Side-chain substitutions in a minibinder against a DUF1257 protein

The target is a DUF1257 domain-containing protein from Spirochaetaceae.

Target sequence: MSHFTQVKTKIRNIEVLKQALKNLGIAYTEAAEGTTLSIKGWEQETAQARISIETGCSYPIGVTLNDKGEAEFVADWWAIETWTERKQTDILAEFTRQYAYETVMDKVRSSGYDVVTEESDSEERVRVVVRKWT

Starting binder: DPNTLILFILVMVFLPQKDGNFIIDVIARKIIISDEGIIDIETKFTIHVDADGNVKVKLISVKVTITN

Modelled complex:
């Protein structure tokens, strides 16, 4: 019996999700157009995904899209938690926080704003000032 | 109007939470500079993103300053 589960999200912009992973320094592989990737689970179990995210152990996190175009994270979470000693919720919160940041910055840049300052404080707090003249 | 200049400023503070929630404190300013003076419209709001990705926006205040 598989330990695979899917975690639903409201993430719809896969390009921004990929940028978020890159900025976190997290490696991923994307399936070629029209194909899928096999996501390894415990004891030869697999699932299919369009993106395979490296976790630092032998069990990656897959990304699929539901019928609303929203991303779902599919993985053998027991295996990942066992061998990385990180909780599913902590791993996915890291992705979601970075995605939210990248989403805002993508919209800001595409709206014609220039970044004036960007400062990081303790606890991963980030203060950004952007400006646009018309 | 070629004699009017509009400046937009956003100050955003990204506040990650331990439970996967995410808060963004925003101060948005629209500054209209013309021959008649300066109008500065300051809007403060928060954006709350929960662990499932649901987004809620809460308006905090709007302040208008006019300088002739």
């Amino acid at each position: 019996m598989s330990h695979f589960t899917q975690v639903k999200t409201k993430i719809r912009n896969i390009e921004v999700l990929k940028q978020a992973l890159k900025n976190l320094g997290i490696a991923y592989t994307e399936a070629a157009e029209g194909t899928t990737l096999s996501i390894k689970g415990w004891e030869q179990e697999t699932a299919q995904a369009r993106i395979s995210i490296e976790t630092g152990c032998s069990y990656p996190i897959g990304v699929t899209l539901n019928d609303k175009g929203e991303a779902e994270f599919v993985a053998d979470w027991w295996a990942i938690e066992t061998w990385t000693e990180r909780k599913q919720t902590d791993i996915l919160a890291e992705f979601t926080r970075q995605y939210a940041y990248e989403t805002v910055m993508d919209k800001v840049r595409s709206s014609g704003y220039d970044v004036v300052t960007e400062e990081s404080d303790s606890e991963e707090r980030v203060r950004v000032v952007v400006r646009k003249w018309t | 109007d070629p004699n009017t200049l509009i400046l937009f400023i956003l100050v955003m503070v990204f506040l990650p939470q331990k439970d996967g929630n995410f808060i963004i404190d925003v101060i948005a300013r629209k500054i209209i500079i013309s021959d008649e003076g300066i109008i500065d419209i300051e809007t403060k709001f928060t954006i709350h993103v929960d662990a499932d990705g649901n987004v809620k926006v809460k308006l905090i205040s709007v302040k208008v300053t006019i300088t002739n």

Every structure and binding outcome here is computed, and none is measured.

1. Phe8His + Pro16Phe changes the binder's first strand, where Phe8 rests against target Tyr113, Lys132 and Thr134, and Pro16 against target Arg97 and Glu124. The pair greatly improves predicted binding, and this mutant becomes the parent sequence. His8 keeps the old contacts and adds a hydrogen bond to Thr134. Phe16 reaches Tyr101 on the target helix and forms a backbone hydrogen bond with Glu124. Proline has no backbone NH, so replacing it may extend the strand pairing, though either substitution could contribute.

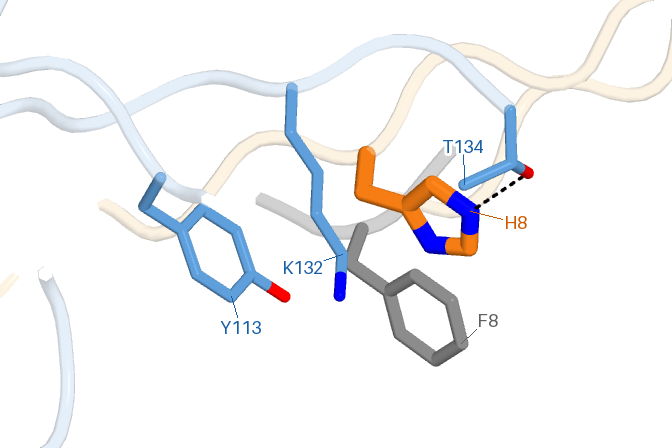
Phe8His beside target Tyr113, Lys132 and Thr134, with the old side chain gray, the new one orange and target residues blue. In every panel, a dashed line is a polar contact in that particular model; the text goes by what most predictions agree on, which may be fewer bonds.

2. Ile24Met + Asp52Trp alters a second-strand residue touching target Val104 and a loop residue grazing target Lys10. Modified this way, the binder's predicted affinity falls. Both new residues keep the same partners, so the contacts don't explain the loss.

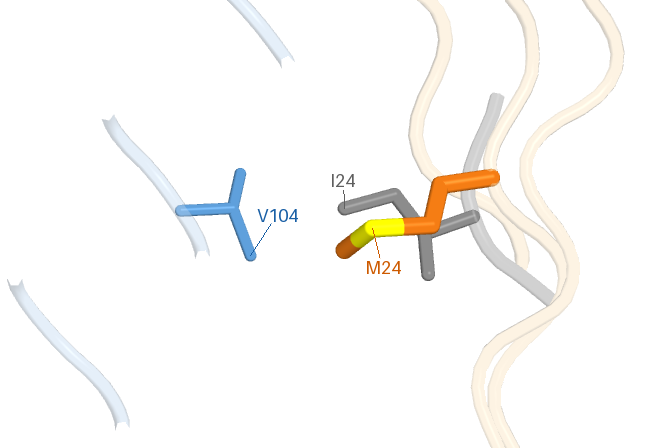
Ile24Met beside target Val104.

3. Leu5Thr + Val13Asp replaces a leucine lying on target Trp133 and a valine lying against target Arg125 and Arg127. In the modelled ranking, this set stands below the parent sequence. Thr5 still meets Trp133, while Asp13 forms a salt bridge with Arg127 but leaves Arg125. The charge pair may not repay the cost of stripping water from aspartate.

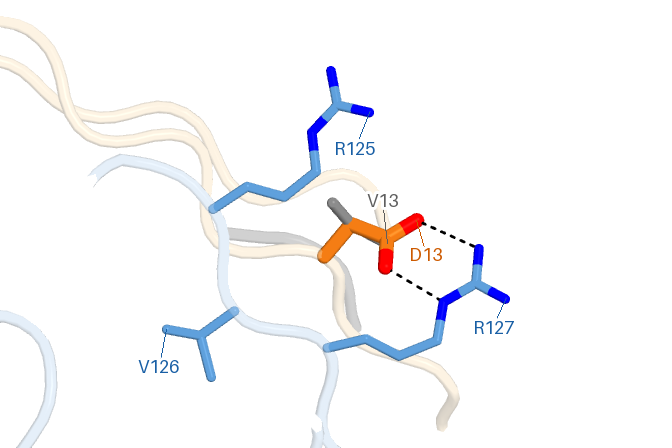
Val13Asp beside target Arg125, Val126 and Arg127.

4. Val13Asp + Leu15Asn makes two hydrophobic residues polar. Both originally touch target Arg125, and Val13 also touches Arg127. With these in place, the binder is predicted to underperform the parent sequence. Asp13 again pairs with Arg127, Asn15 only brushes the target, and binder Phe16 and Ile24 lose contacts with the target helix. Aspartate and asparagine are poor strand formers, which could loosen this stretch.

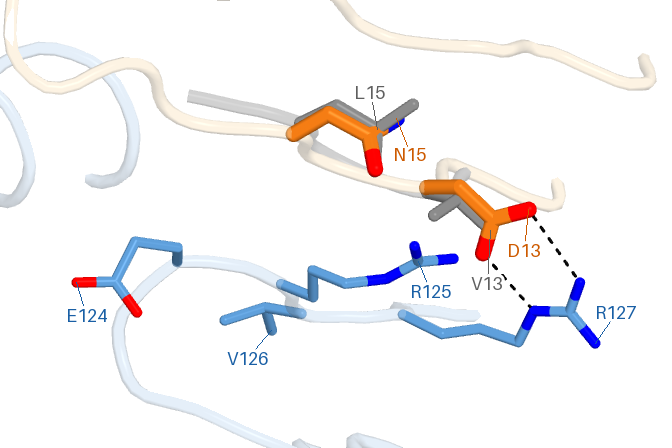
Val13Asp + Leu15Asn beside target Glu124 through Arg127.

5. Leu5Arg + Asn21Ser changes the leucine on target Trp133 and a second-strand asparagine with no lasting target contact. Computationally, this mutant binds more favorably than the parent sequence and takes its place. Arg5 stays on Trp133, and Ser21 stays out of the interface. Arginine can form a cation-pi interaction with tryptophan, a plausible benefit, but the contacts are unchanged and neither substitution is tested alone.

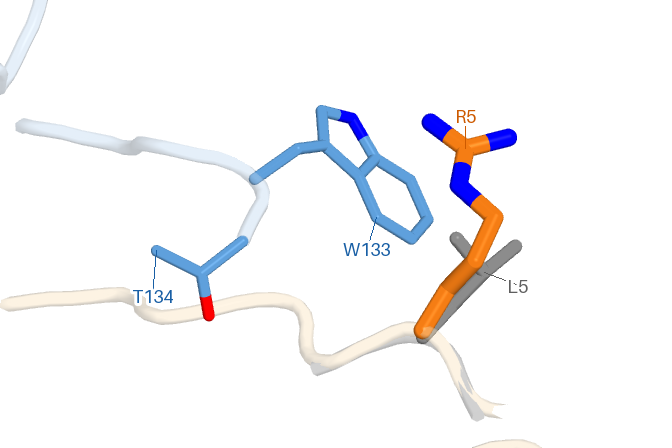
Leu5Arg beside target Trp133 and Thr134.

6. Val13Asp + Ala51Lys changes the valine against target Arg125 and Arg127, plus a loop alanine without a steady partner. Under these substitutions, the interface is expected to become weaker. Lys51 finds no partner either, and Asp13 again trades Arg125 packing for an Arg127 salt bridge, apparently a poor exchange.

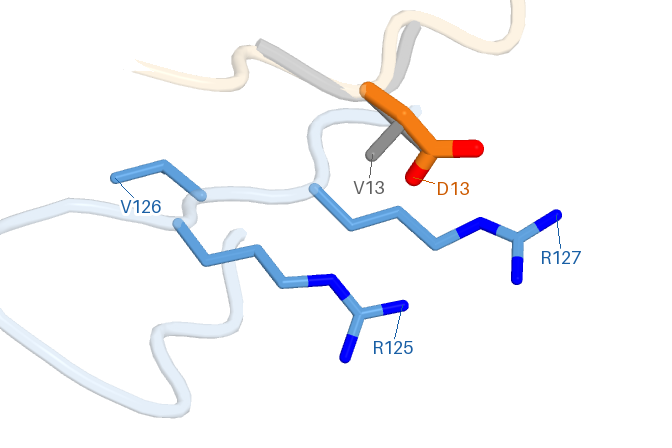
Val13Asp with target Arg125, Val126 and Arg127.

7. Val13Asp + Val49Ile combines the same change beside the two target arginines with a conservative one in the binder's third strand, outside the interface. The pair weakens predicted binding. Ile49 makes no steady contact, while Asp13 now forms salt bridges with both Arg125 and Arg127. As the common factor in four weaker mutants, Asp13 is the likely cause, perhaps because beta-branched valine suits a strand better.

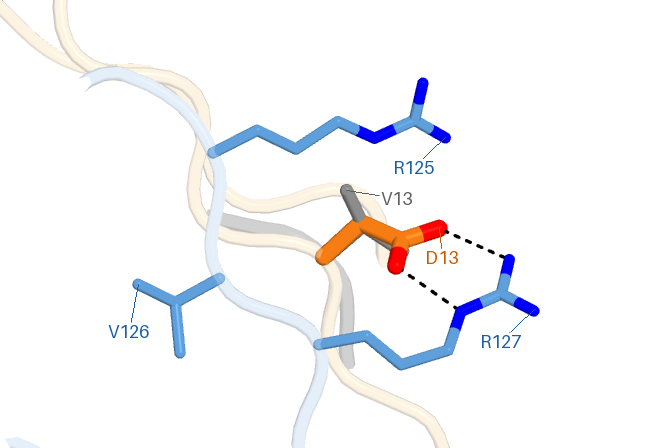
Val13Asp alongside target Arg125 through Arg127.

8. Val13Ala + Phe14Gln replaces that valine and its neighbor, whose ring sits among target Tyr101, Val104, Met105 and Val128. Modelled affinity falls sharply. Ala13 hardly reaches the target, and Gln14 keeps its backbone hydrogen bond but packs against Tyr101 alone. Lost hydrophobic packing probably outweighs a new salt bridge between binder Lys18 and target Asp90.

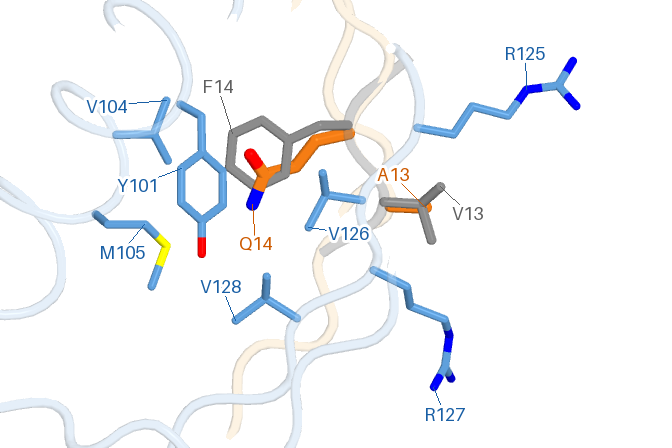
Val13Ala + Phe14Gln beside target Tyr101, Val104, Met105 and Arg125 through Val128.

9. Leu10Tyr + Phe14Trp enlarges the leucine touching target Tyr113 and Val130 and the phenylalanine between the target's helix and strand. This set's predicted standing is far below the parent sequence. Tyr10 keeps its partners, but Trp14 gains target Ala100 while losing Met105 and Val128. Binder Met12, Phe22 and Ile24 also lose helix contacts, suggesting that the added bulk disturbs nearby packing.

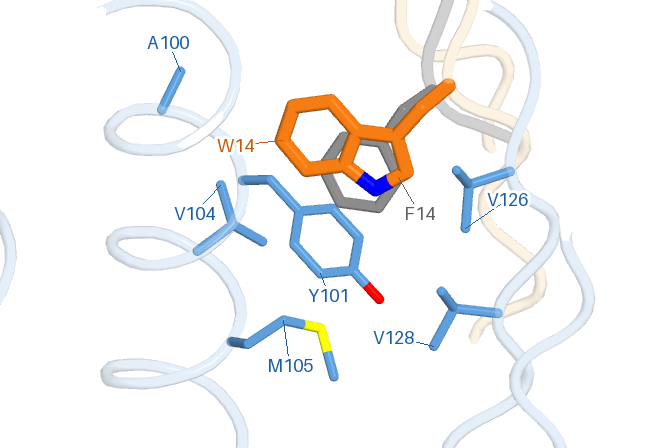
Phe14Trp beside target Ala100, Tyr101, Val104, Met105 and Val128.

10. Leu7Thr + Met12Arg changes a leucine on target Arg131 and Trp133 and a methionine nestled among target Met105, Val108, Val128 and Val130. With both in place, the binder is predicted to fall far short of the parent sequence. It shifts on the target, with Arg12 hydrogen bonding to target Tyr113 and its backbone pairing with Val130 instead of Val128. Thr7 retains only Trp133. The hydrophobic patch likely cannot accommodate a charge.

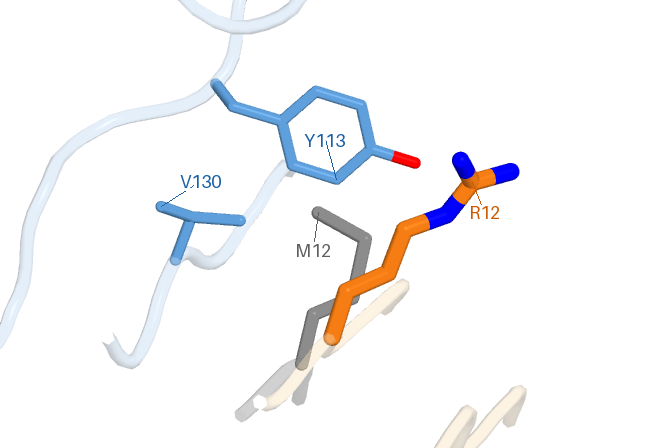
Met12Arg beside target Tyr113 and Val130, with the old binder overlaid on the new pose.

11. Phe22Val + Ile33Thr shrinks two second-strand residues, the first touching target Ala100 and Val104, the second target Trp133. Computationally, the mutant binds less favorably than the parent sequence. Val22 meets target Arg97 and Ala100, Thr33 has no steady contact, and binder Ile24 leaves Val104. The second strand seems to supply useful hydrophobic cover.

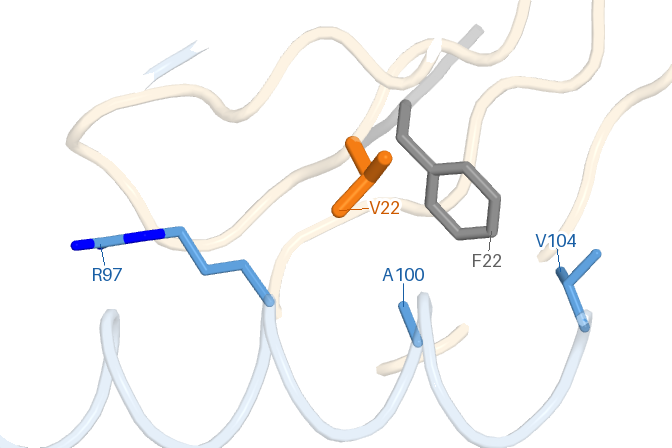
Phe22Val beside target Arg97, Ala100 and Val104.

12. Ile6Glu + Leu7Arg puts charges where Ile6 makes a backbone hydrogen bond with target Thr134 and Leu7 lies on target Arg131 and Trp133. The modelled interface becomes weaker. Those contacts survive, but Arg7 sits close to Arg131, and binder His8 loses its hold on Thr134. Repulsion between the arginines may contribute.

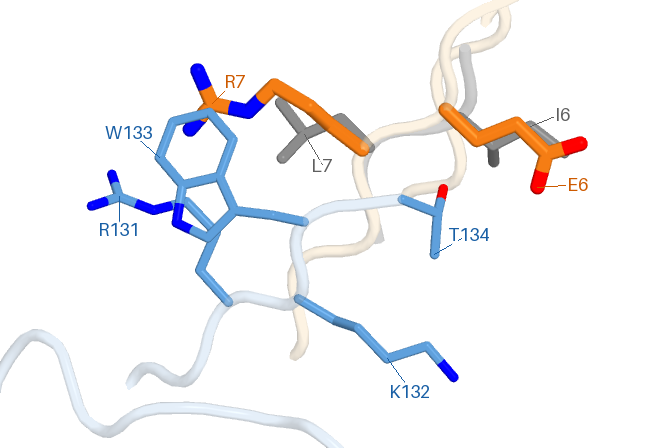
Ile6Glu + Leu7Arg beside target Arg131 through Thr134.

13. His8Met + Leu10Trp changes two residues that share target Tyr113. His8 also touches target Lys132 and Thr134, and Leu10 touches Val130. The pair weakens predicted binding. Trp10 adds a hydrogen bond to Tyr113, but Met8 loses the Lys132 packing and all contact with Thr134, and binder Phe22 leaves target Val104. Together, those losses may outweigh the new bond.

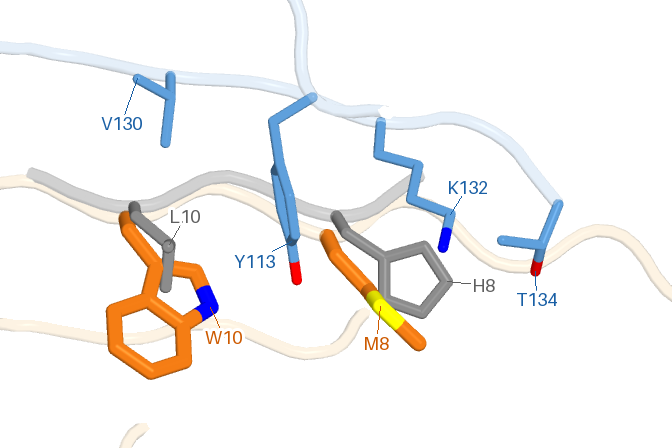
His8Met + Leu10Trp beside target Tyr113, Val130, Lys132 and Thr134.

14. Val11Phe + Met12Trp puts aromatic rings in place of the valine on target Val129 and the methionine in the hydrophobic patch. Predicted affinity drops steeply. Phe11 stays on Val129, and Trp12 exchanges target Met105 for Val104. Binder Phe14, Phe16 and Phe22 each lose a packing partner, so the larger side chains may be wedging the surfaces apart.

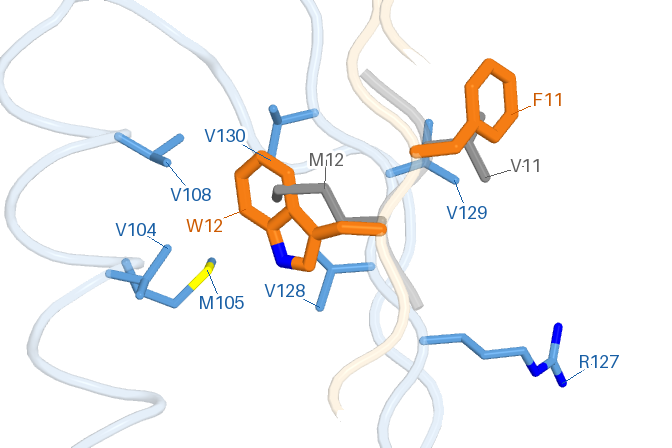
Val11Phe + Met12Trp beside target Val104, Met105, Val108 and Arg127 through Val130.

15. Phe14Met + Phe16Trp replaces two rings that share target Tyr101, the first also reaching Val104, Met105 and Val128, the second Arg97 and Glu124. This set ranks below the parent sequence in predicted binding. Trp16 adds target Ala100 and Val126, but Met14 loses Met105 and Val128. Glutamine and tryptophan at position 14 lose the same partners, suggesting that phenylalanine fits this gap particularly well.

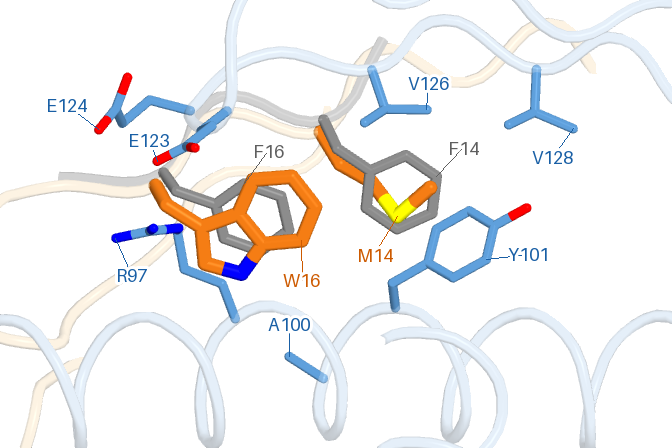
Phe14Met + Phe16Trp beside target Arg97, Ala100, Tyr101, Glu124, Val126 and Val128.

16. Val11Leu + Met12Arg changes the valine on target Val129 and the methionine among target Met105, Val108, Val128 and Val130. With these in place, the binder is predicted to underperform the parent sequence by a wide margin. Its placement is too uncertain to assign contacts. Both Arg12 mutants fare much worse, consistent with a patch that disfavors charge.

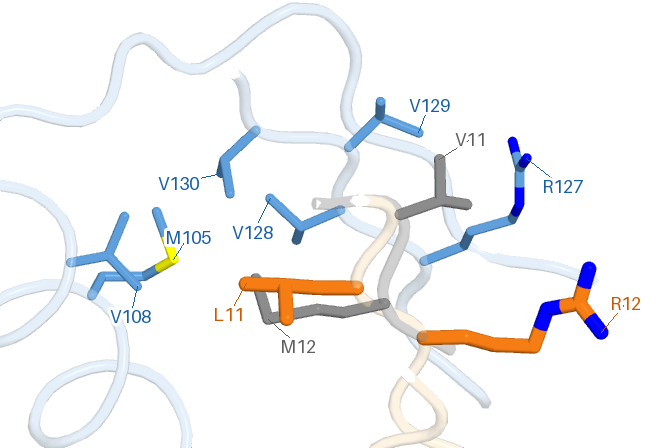
Val11Leu + Met12Arg with target Met105, Val108 and Arg127 through Val130.

17. His8Phe + Phe22Tyr restores the starting residue beside target Tyr113, Lys132 and Thr134, and adds a hydroxyl to the ring on target Ala100 and Val104. Computationally, this mutant binds comparably to the parent sequence, which is retained. Phe8 keeps the packing without the Thr134 hydrogen bond, Tyr22 touches only Ala100, and binder Phe16 loses target Tyr101. The tie hints that Pro16Phe supplies most of the first mutant's gain, although Phe22Tyr clouds the comparison.

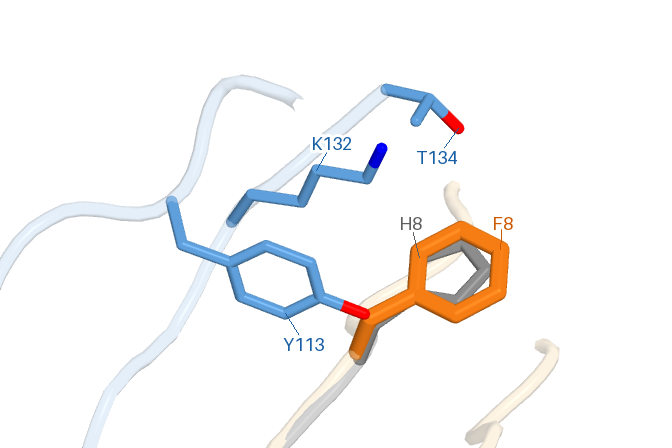
His8Phe beside target Tyr113, Lys132 and Thr134.

The best design overall is mutant 5, carrying Leu5Arg + Phe8His + Pro16Phe + Asn21Ser. Its interface is confidently modelled, and its predicted binding is far better than that of the starting binder.

Final binder: DPNTRILHILVMVFLFQKDGSFIIDVIARKIIISDEGIIDIETKFTIHVDADGNVKVKLISVKVTITN

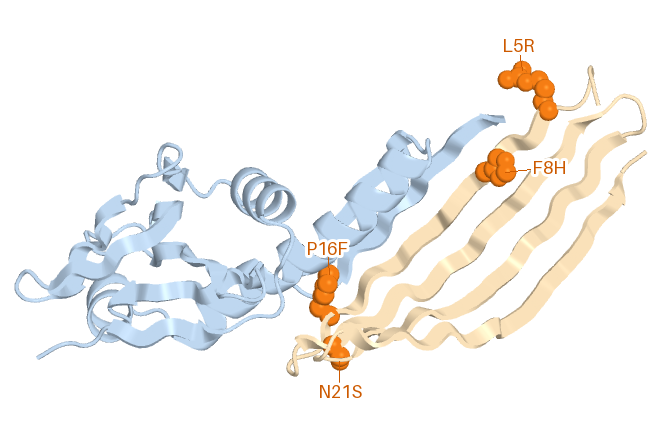
The final complex, with the target pale blue, the binder pale orange and side chains that differ from the start as orange spheres.

The predictions favor a binder strand whose backbone pairs with the target from Glu124 to Thr134, using the even binder positions from 6 to 16. Side-chain preferences are inferred from paired substitutions. The center favors closely fitting hydrophobic residues: binder Leu10 on target Tyr113 and Val130, Met12 and Phe14 between the target's helix and strand, and Phe16 by target Arg97 and Tyr101. Binder position 8 accepts histidine or phenylalanine, and arginine suits position 5 beside target Trp133. Binder Leu7, Val11, Val13 and Leu15 appear best left aliphatic, with Phe22, Ile24 and Ile33 adding hydrophobic support from the second strand.

The predictions disfavor charge at binder position 12, tryptophan at 12 or 14, a polar or flexible replacement at 14, and proline at 16. They also argue against arginine at 7 beside target Arg131, and against aspartate at 13, even when it forms salt bridges.